The surface this antibody covers is a mixed one, made of strands and the loops between them. Lysines give it positive charge, serines, asparagines and glycines keep much of it small and polar, and a few aromatic and aliphatic side chains offer greasy footholds. It belongs to a DUF5776 domain-containing protein from Rummeliibacillus sp. TYF005. Every structure and every outcome below is computed from modelled complexes; nothing has been measured.

Target sequence: MNRRNAEKRLFDTPVKKSTSKDSPQVGTNTYYTTNPGKVKLLASCNLYTSVEFNDKTKSGLSYPKGTVFTVNGIKKSKNGVPRLIVSNGKFVLTANKEYVKKV

Starting antibody, heavy and light variable domains: VH: EVQLVESGGGVVQPGGSLRLSCVASGFTFSDYDMNWVRQAPGKGLEWVAFVQYEDGQEYYAESVRGRFTISRDDSKNTVFLQMDSLRPEDTAIYYCAKDTEYKSSRGATFYFDHWGQGTLVTVSS VL: QSALTQPASVSGSPGQSITISCTGTSSDVGSSFPASWYRQHPGEAPKAIIFDVSKRPSGISNRFSGSKFGNTASLTISGLQAEDEADYYCAAFAANTPLLFGGGTKVTVL

Co-folded model of the target and the binder:
Amino acid sequence: MNRRNAEKRLFDTPVKKSTSKDSPQVGTNTYYTTNPGKVKLLASCNLYTSVEFNDKTKSGLSYPKGTVFTVNGIKKSKNGVPRLIVSNGKFVLTANKEYVKKV
Amino acid sequence: EVQLVESGGGVVQPGGSLRLSCVASGFTFSDYDMNWVRQAPGKGLEWVAFVQYEDGQEYYAESVRGRFTISRDDSKNTVFLQMDSLRPEDTAIYYCAKDTEYKSSRGATFYFDHWGQGTLVTVSS
Amino acid sequence: QSALTQPASVSGSPGQSITISCTGTSSDVGSSFPASWYRQHPGEAPKAIIFDVSKRPSGISNRFSGSKFGNTASLTISGLQAEDEADYYCAAFAANTPLLFGGGTKVTVL
Repeated sequence: MNRRNAEKRLFDTPVKKSTSKDSPQVGTNTYYTTNPGKVKLLASCNLYTSVEFNDKTKSGLSYPKGTVFTVNGIKKSKNGVPRLIVSNGKFVLTANKEYVKKV
Repeated sequence: EVQLVESGGGVVQPGGSLRLSCVASGFTFSDYDMNWVRQAPGKGLEWVAFVQYEDGQEYYAESVRGRFTISRDDSKNTVFLQMDSLRPEDTAIYYCAKDTEYKSSRGATFYFDHWGQGTLVTVSS
Repeated sequence: QSALTQPASVSGSPGQSITISCTGTSSDVGSSFPASWYRQHPGEAPKAIIFDVSKRPSGISNRFSGSKFGNTASLTISGLQAEDEADYYCAAFAANTPLLFGGGTKVTVL
């Protein structure tokens, strides 16, 4: 049972769904929406096996602050949240600018 | 029983082309990513390319990007590797490999659970 | 080619235990390092013997075990037998390479 595009799971909801500090500028984009090419982690991040971030798609991989990823593409979750495709397509990383920065 | 059978290898001159095929059976082919991994004579294993199930998105090692094209035909349970502009360093046994996701308390990960027997590509003048 | 480091060779006598190391970096394999191991007999295709650090695929003898500490994964073969003579590769999915292989370790049974 593969989870990439066939998964119908309710996603853990991103930004509109909270008023958290990770969206500090109301009305500005919180996420990269076009492929930034490369990003550097601003905090330790987990990788996921699908654009739908939840316990079933959470991989066992996490990477420390400062790790640089080449971004292979960008896809949206069911709720329209952009996600970064990394590791030559094997994993998915957050596109949230609080956690990743274009370099 | 999962089986992967590669074909299409042979001897070509530098600058030549070959098309490899890998026919799969014993599993629902359209549910899995498919990979090519090569092994030069006397050397280790090197991942070459994979193609995602469903979307068909292709990914390549830097050493082959722009020269090789991976593709799949789910109706024939077949993955292909079109190799153009071949170089002597491309000489290797080329293996087809199925990868699969495994979920544990550590989270989800992948490994190559089945491999074909390989097909030899020799690039020499 | 990427940077999982294995010894070039390891040898042992029948019945002994041997251990093969595989070392990566946190930027390559992250903090979890979900290693997999592949055995390749001469002239044959690789075969998965360990995944997710320590799990064995169906049909793989419990003489094969895996572990890790930090950025080093280990494969242990207990009760060494002549048929264990082969090349062994570790591998892991990595941040910028979909799959890293180690350089391989030749196991010789004396």

Numbering runs sequentially along each chain. In the starting model, heavy D33 and D99 form salt bridges with the target's K90, and D33 also reaches R4. Heavy D55 pairs with K75. Heavy F50, Y59 and F110 supply aromatic packing, joined by light F93 on K90 and F91. Light S31, S32, A94, A95 and N96 add hydrogen bonds, many of them to the target's backbone. Each variant below is compared with the working design, meaning the best one so far.

Light F93 sits in CDR-L3. What does the mutation F93->Y do?

Prediction: the variant scores level with the working design, which stays as it is. Phenylalanine packs on the target's K90 and F91, and tyrosine does the same. The likely reason is that both keep an aromatic ring there, and the extra hydroxyl finds no new partner.

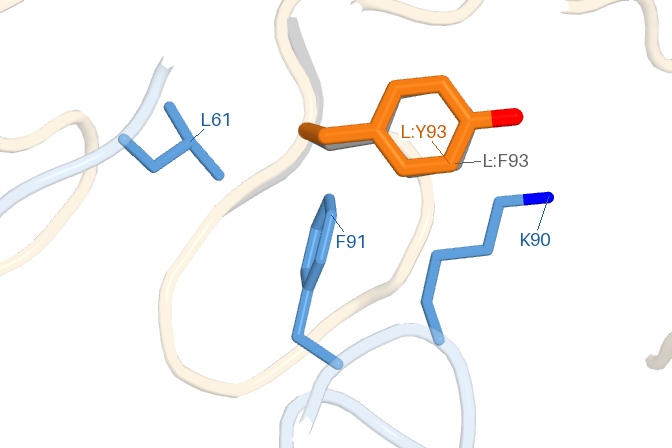
Light F93->Y, with the old side chain in gray, the new one in orange and target residues L61, K90 and F91 in blue. The close-ups each come from a single predicted structure, whose polar contacts are dashed; the description keeps to bonds found in a majority of the models.

Heavy A108 lies in CDR-H3. What if it becomes serine, A108->S?

Prediction: no real change in affinity is expected, so alanine stays. Residue 108 holds backbone-to-backbone hydrogen bonds with the target's K58 and G60 in both versions. Light S32 gains contacts with L61 and S62, but they bring no predicted benefit. Serine is probably too small to add much of its own.

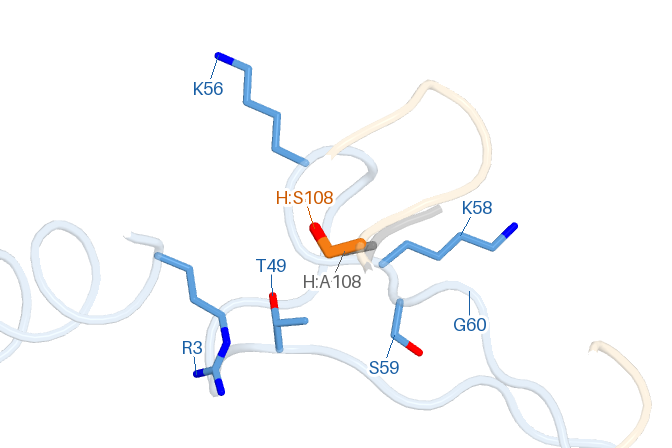
Heavy A108->S beside target residues R3, T49, K56, K58, S59 and G60.

Light P98 is near the end of CDR-L3. How does P98->N fare?

Prediction: this variant comes out far ahead, and N98 joins the working design. Proline packs on the target's N88; asparagine makes only light contact with S87, N88 and K90. Meanwhile, the side chain of light S32 gains a hydrogen bond to the backbone of S62. A polar side chain may suit this polar patch better than proline's greasy ring, though the contacts alone don't account for so large a gain.

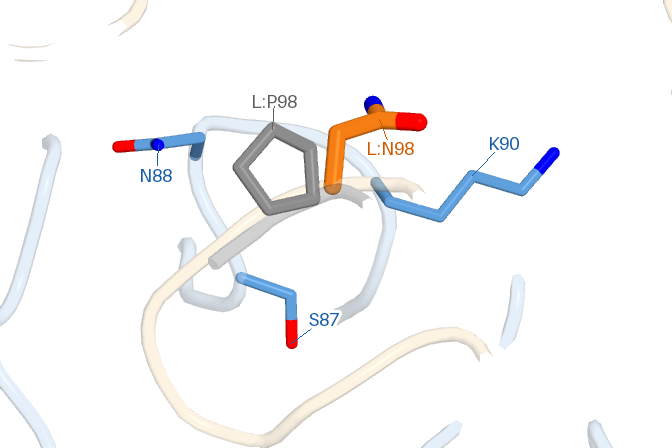
Light P98->N beside target residues S87, N88 and K90.

Heavy T100 is another CDR-H3 residue. What does a negative charge do here, in T100->E?

Prediction: the variant scores far below the working design, and threonine is kept. Neither residue has a lasting contact with the target, so the interface doesn't explain the drop. It is a reminder that a residue without a visible partner can still matter to the prediction.

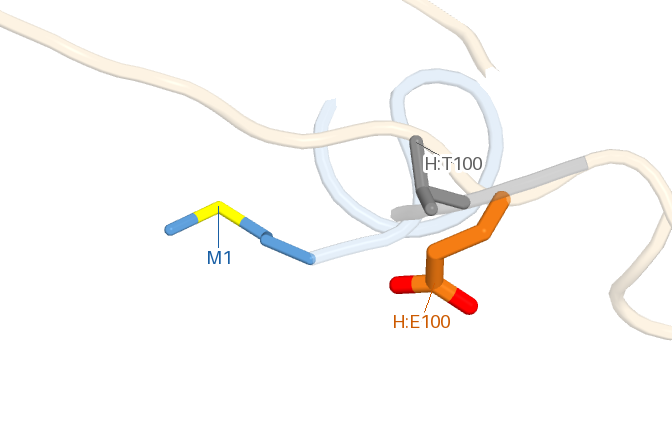
Heavy T100->E, with target residue M1 drawn nearby.

Heavy Y59, in CDR-H2, is one of the aromatic residues. Can leucine stand in for it, Y59->L?

Prediction: it is expected to be a much weaker binder, so Y59 remains. The tyrosine packs across the target's N72, I85, N88 and G89. With leucine, the model doesn't settle on a trustworthy placement, so there are no new contacts to interpret. A plausible reading is that leucine, lacking both ring and hydroxyl, covers this mostly polar patch poorly.

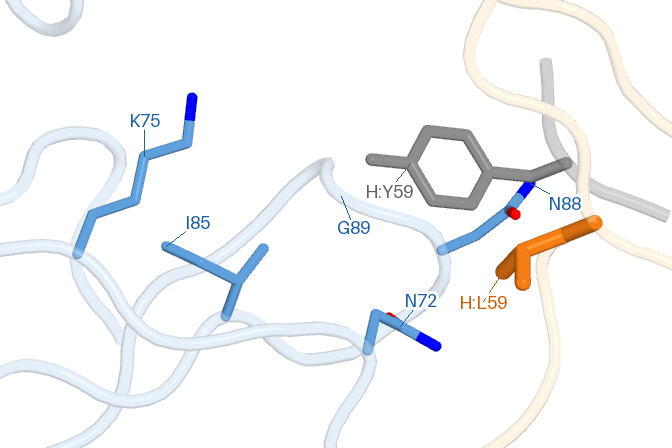
Heavy Y59->L beside target residues N72, K75, I85, N88 and G89.

Light N98 now occupies the former proline position. What if its side chain is removed altogether, N98->G?

Prediction: the variant falls far behind, and asparagine stays. Glycine still brushes S87 and N88 but no longer touches K90, and the hydrogen bond from light S32 to the backbone of S62 disappears. This suggests that asparagine's polar side chain is useful even though its contacts are light.

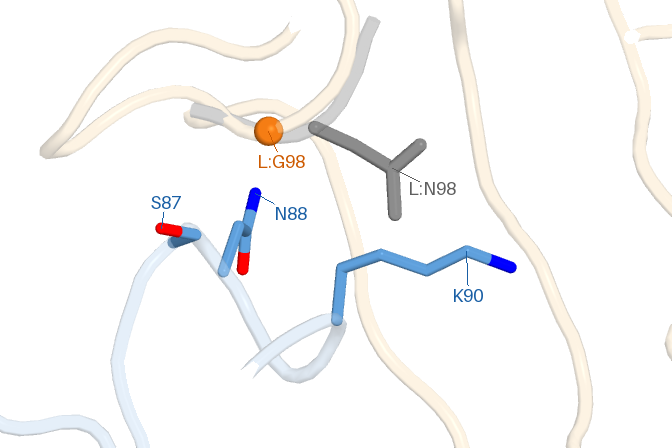
Light N98->G beside target residues S87, N88 and K90.

Back at light F93, what happens when the replacement is greasy but not aromatic, F93->L?

Prediction: the mutation is expected to reduce affinity sharply, and it is not kept. Leucine still packs on the target's F91 but loses K90. Nearby, heavy Y59 lets go of I85 and light S32 loses its bond to S62, while light S31 gains one to the same residue. Since tyrosine was tolerated here, the aromatic ring is probably what counts: it can rest favorably against a lysine's positive charge, and leucine can't offer that.

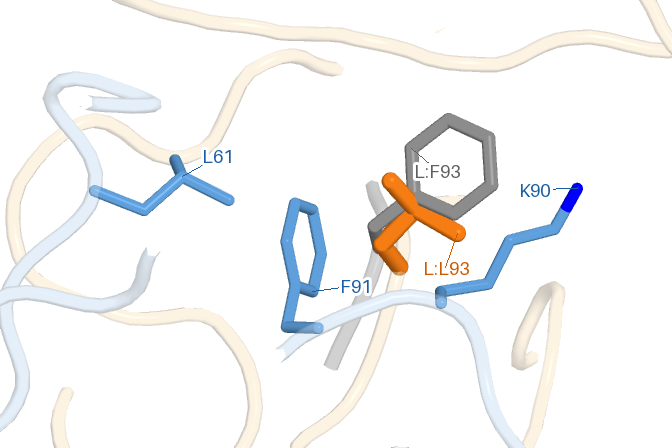
Light F93->L beside target residues L61, K90 and F91.

Heavy D33, in CDR-H1, carries a negative charge. What if it is swapped for a greasy residue, D33->I?

Prediction: the variant scores far below the working design, which keeps its aspartate. In this model D33 forms a salt bridge with the target's R3, whereas the starting model paired it with R4 and K90. The partner shifts, but it is always positively charged. Isoleucine can't form a salt bridge, which probably explains the loss, and the model finds no dependable placement for it.

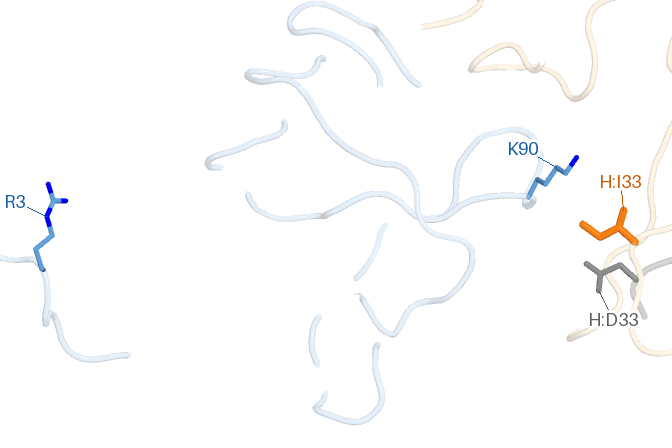
Heavy D33->I beside target residues R3 and K90.

Serine has been tried at heavy 108. What about a large aromatic side chain, A108->Y?

Prediction: the variant comes out ahead by a plain margin, and Y108 joins N98 in the working design. Alanine only grazed S59, G60 and L61. Tyrosine packs on the target's K56 and holds a backbone-to-backbone hydrogen bond with K58. Heavy R106 now packs on G60, and light N98 gains a backbone-to-backbone bond with S87. The likely advantage is size and aromaticity, which serine lacks.

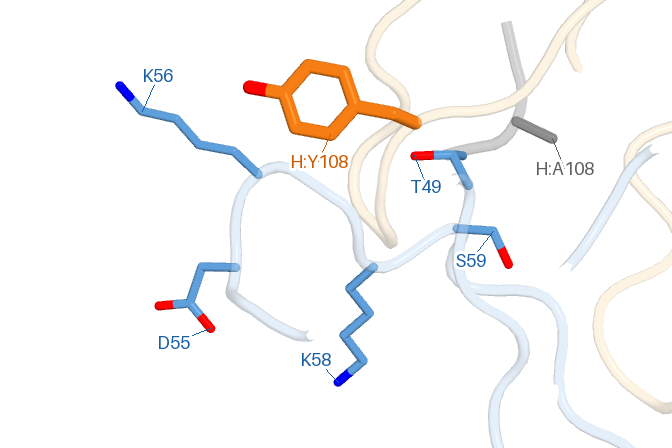
Heavy A108->Y, with the old binder laid onto the new pose, beside target residues T49, D55, K56, K58 and S59.

Light G30 sits in CDR-L1. Is there room for a bulkier residue, G30->L?

Prediction: it is expected to be a much weaker binder, and glycine is retained. G30 lightly touches the target's S62 and Y63, while leucine has no lasting contact. Its neighbors suffer too: light S31 loses its backbone pairing with S62, and S32 loses its bond to the backbone of G60. Bulk at this position probably disturbs the loop's close approach.

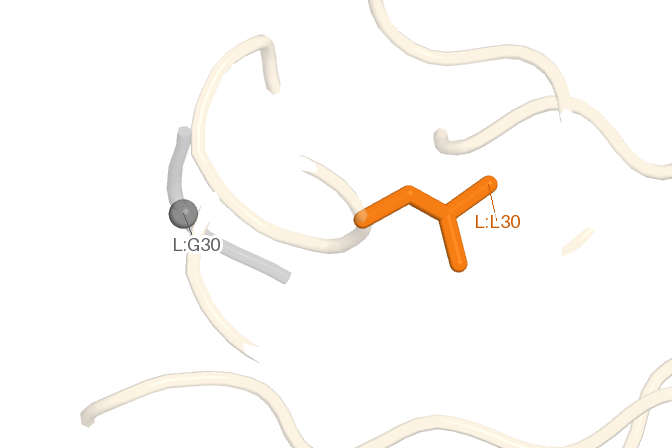
Light G30->L, with the old binder laid onto the new pose and no target residue close enough to be drawn.

Can light N98 be replaced by something greasy, N98->L?

Prediction: the variant lands far below the working design, so asparagine holds its place. N98 shares a backbone-to-backbone hydrogen bond with the target's S87. Leucine loses that and packs on K90 instead, while heavy Y108 gains a backbone bond with S59. A greasy side chain against a charged lysine looks like a poor exchange.

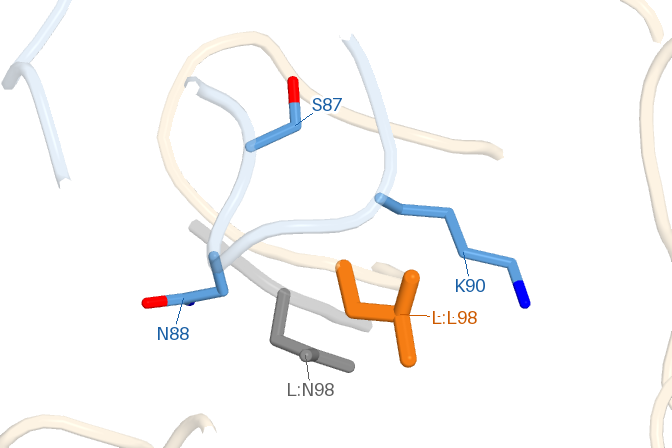
Light N98->L beside target residues S87, N88 and K90.

Light A94 is a small CDR-L3 residue. What does a long, charged side chain do there, A94->E?

Prediction: the mutation is expected to reduce affinity greatly, and alanine stays. The backbone of A94 hydrogen-bonds to the target's S87. For the glutamate variant, no reliable placement emerges, so its contacts can't be read. Glutamate's size and charge may both be unwelcome in a spot held by alanine.

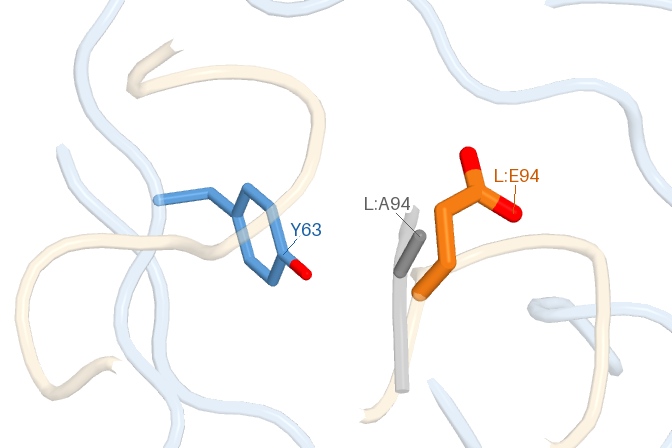
Light A94->E, with the variant laid onto the earlier design's pose, beside target residue Y63.

Aspartate is close to asparagine in size but negatively charged. With K90 nearby, how does light N98->D do?

Prediction: it comes out far behind, and N98 is kept once more. Aspartate does pack on K90, and light S31 gains a hydrogen bond to S62. But the backbone bond with S87 is lost, as is the one from light A95 to Y63. Opposite charge near a lysine evidently isn't enough in the model, perhaps because those backbone bonds matter more.

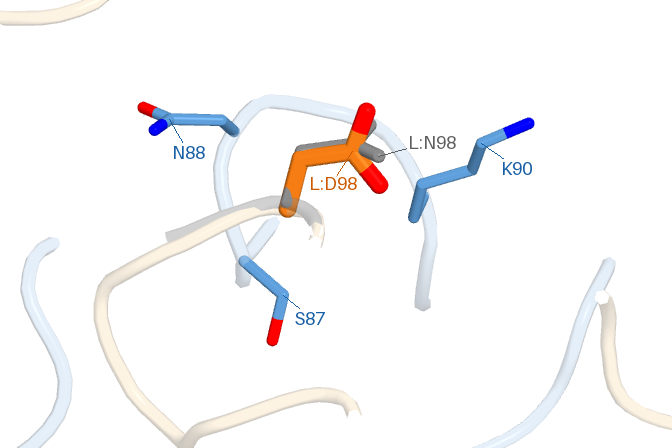
Light N98->D beside target residues S87, N88 and K90.

If charge was part of the problem at light 94, would an uncharged aromatic residue do better, A94->F?

Prediction: the variant still scores below the working design, though by less than glutamate did, and alanine remains. The backbone hydrogen bond to S87 survives, so its loss can't be the cause. Phenylalanine adds bulk without gaining a target contact, which suggests that this position prefers a small residue.

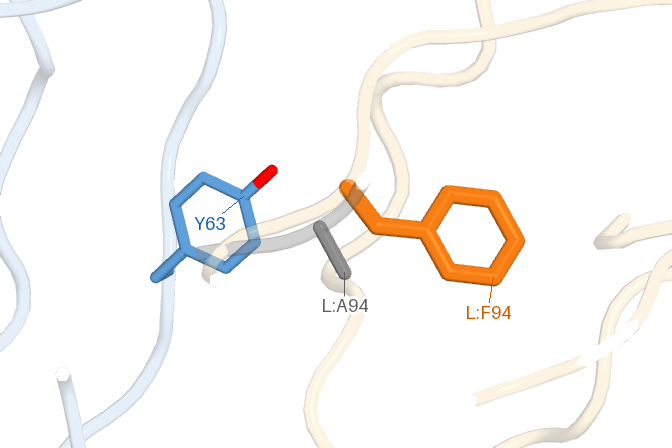
Light A94->F beside target residue Y63.

The working design has changed since tyrosine was first tried at light 93. Does F93->Y behave differently now?

Prediction: again there is no meaningful difference, and phenylalanine stays. Both residues pack on the target's K90 and F91, just as before. The position still appears to need an aromatic ring without caring much which of these two supplies it.

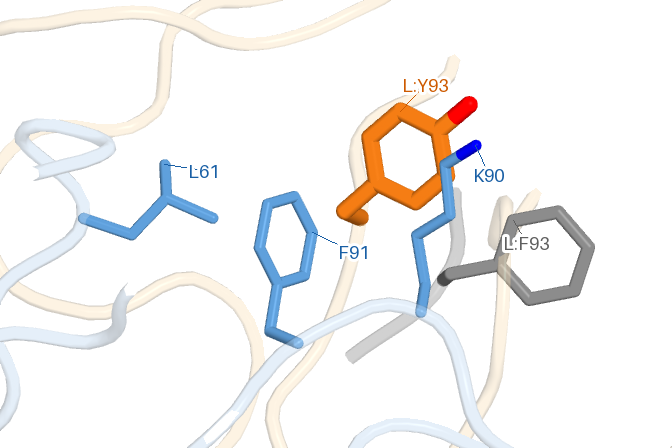
Light F93->Y in the updated working design, beside target residues L61, K90 and F91.

Light S31, in CDR-L1, bonds to S62 through both its backbone and its side chain. What if the side chain goes, S31->G?

Prediction: the variant is expected to bind about as well as the working design, which is left unchanged. Glycine gives up the side-chain hydrogen bond to the backbone of S62 but keeps the backbone-to-backbone one. The surviving bond probably does most of the work.

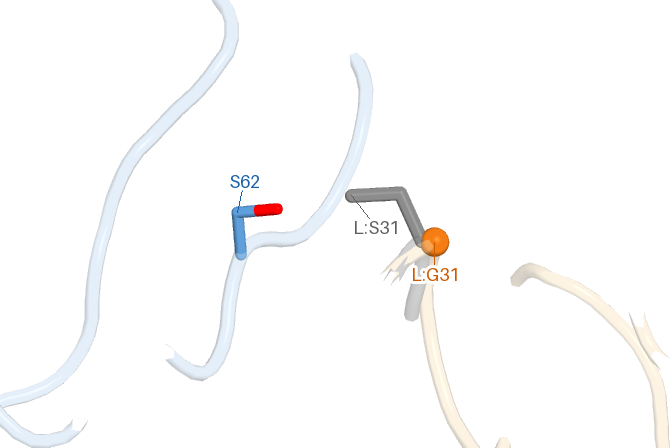
Light S31->G, with the old binder laid onto the new pose, beside target residue S62.

Heavy G107 sits in CDR-H3 between R106 and Y108. What does a rigid residue do there, G107->P?

Prediction: the variant comes out behind, and glycine is kept. G107 lightly touches the target's K58, S59 and G60; proline has no lasting contact. The effects spread, as heavy D33 loses its salt bridge with K90, F50 loses its packing on K90, and R106 no longer packs on G60. Proline's stiffness probably prevents the loop from settling in the same way.

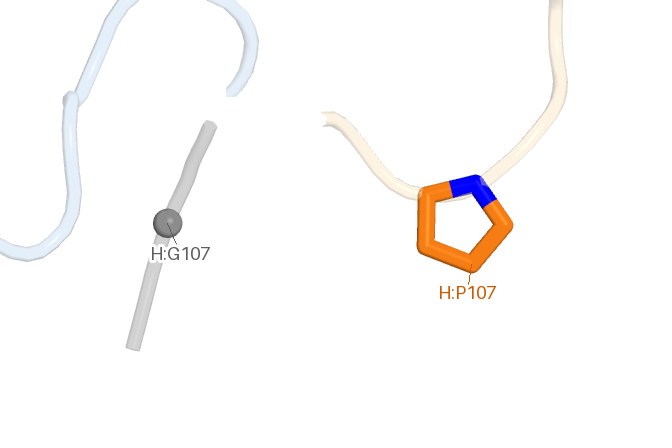
Heavy G107->P, with the old binder laid onto the new pose and no target residue close enough to be drawn.

The best design overall is therefore the start with two mutations, light P98->N and heavy A108->Y. It is predicted to be a far stronger binder than the starting antibody.

Final design, heavy and light variable domains: VH: EVQLVESGGGVVQPGGSLRLSCVASGFTFSDYDMNWVRQAPGKGLEWVAFVQYEDGQEYYAESVRGRFTISRDDSKNTVFLQMDSLRPEDTAIYYCAKDTEYKSSRGYTFYFDHWGQGTLVTVSS VL: QSALTQPASVSGSPGQSITISCTGTSSDVGSSFPASWYRQHPGEAPKAIIFDVSKRPSGISNRFSGSKFGNTASLTISGLQAEDEADYYCAAFAANTNLLFGGGTKVTVL

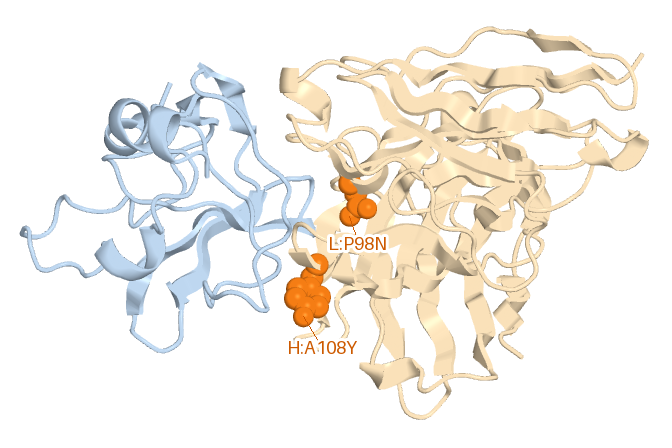
The whole final complex, with the target in pale blue, the binder in pale orange and the side chains that differ from the start as orange spheres.

What, then, does this target want from a binder? The predictions favor negative charge where the target is positive: heavy D33 did not tolerate isoleucine, and D55 and D99 make similar salt bridges, though neither was tested. They favor an aromatic ring at light 93, where tyrosine matches phenylalanine and leucine fails, and tyrosine at heavy 59, where leucine fails too. At heavy 108, tyrosine beats both alanine and serine, apparently by reaching K56.

Light 98 is the most particular position. Asparagine is favored over proline, glycine, leucine and aspartate, so a small, neutral, polar side chain seems best, although the contacts explain only part of that. Along the light chain's edge, the predictions favor staying small: glycine at 30, alanine at 94, and either serine or glycine at 31.

The things to avoid are bulk at light 30 and 94, proline at heavy 107, and glutamate at heavy 100, where the reason remains unclear. Charge helps only in the right place: an aspartate beside K90 at light 98 did not pay off in the model.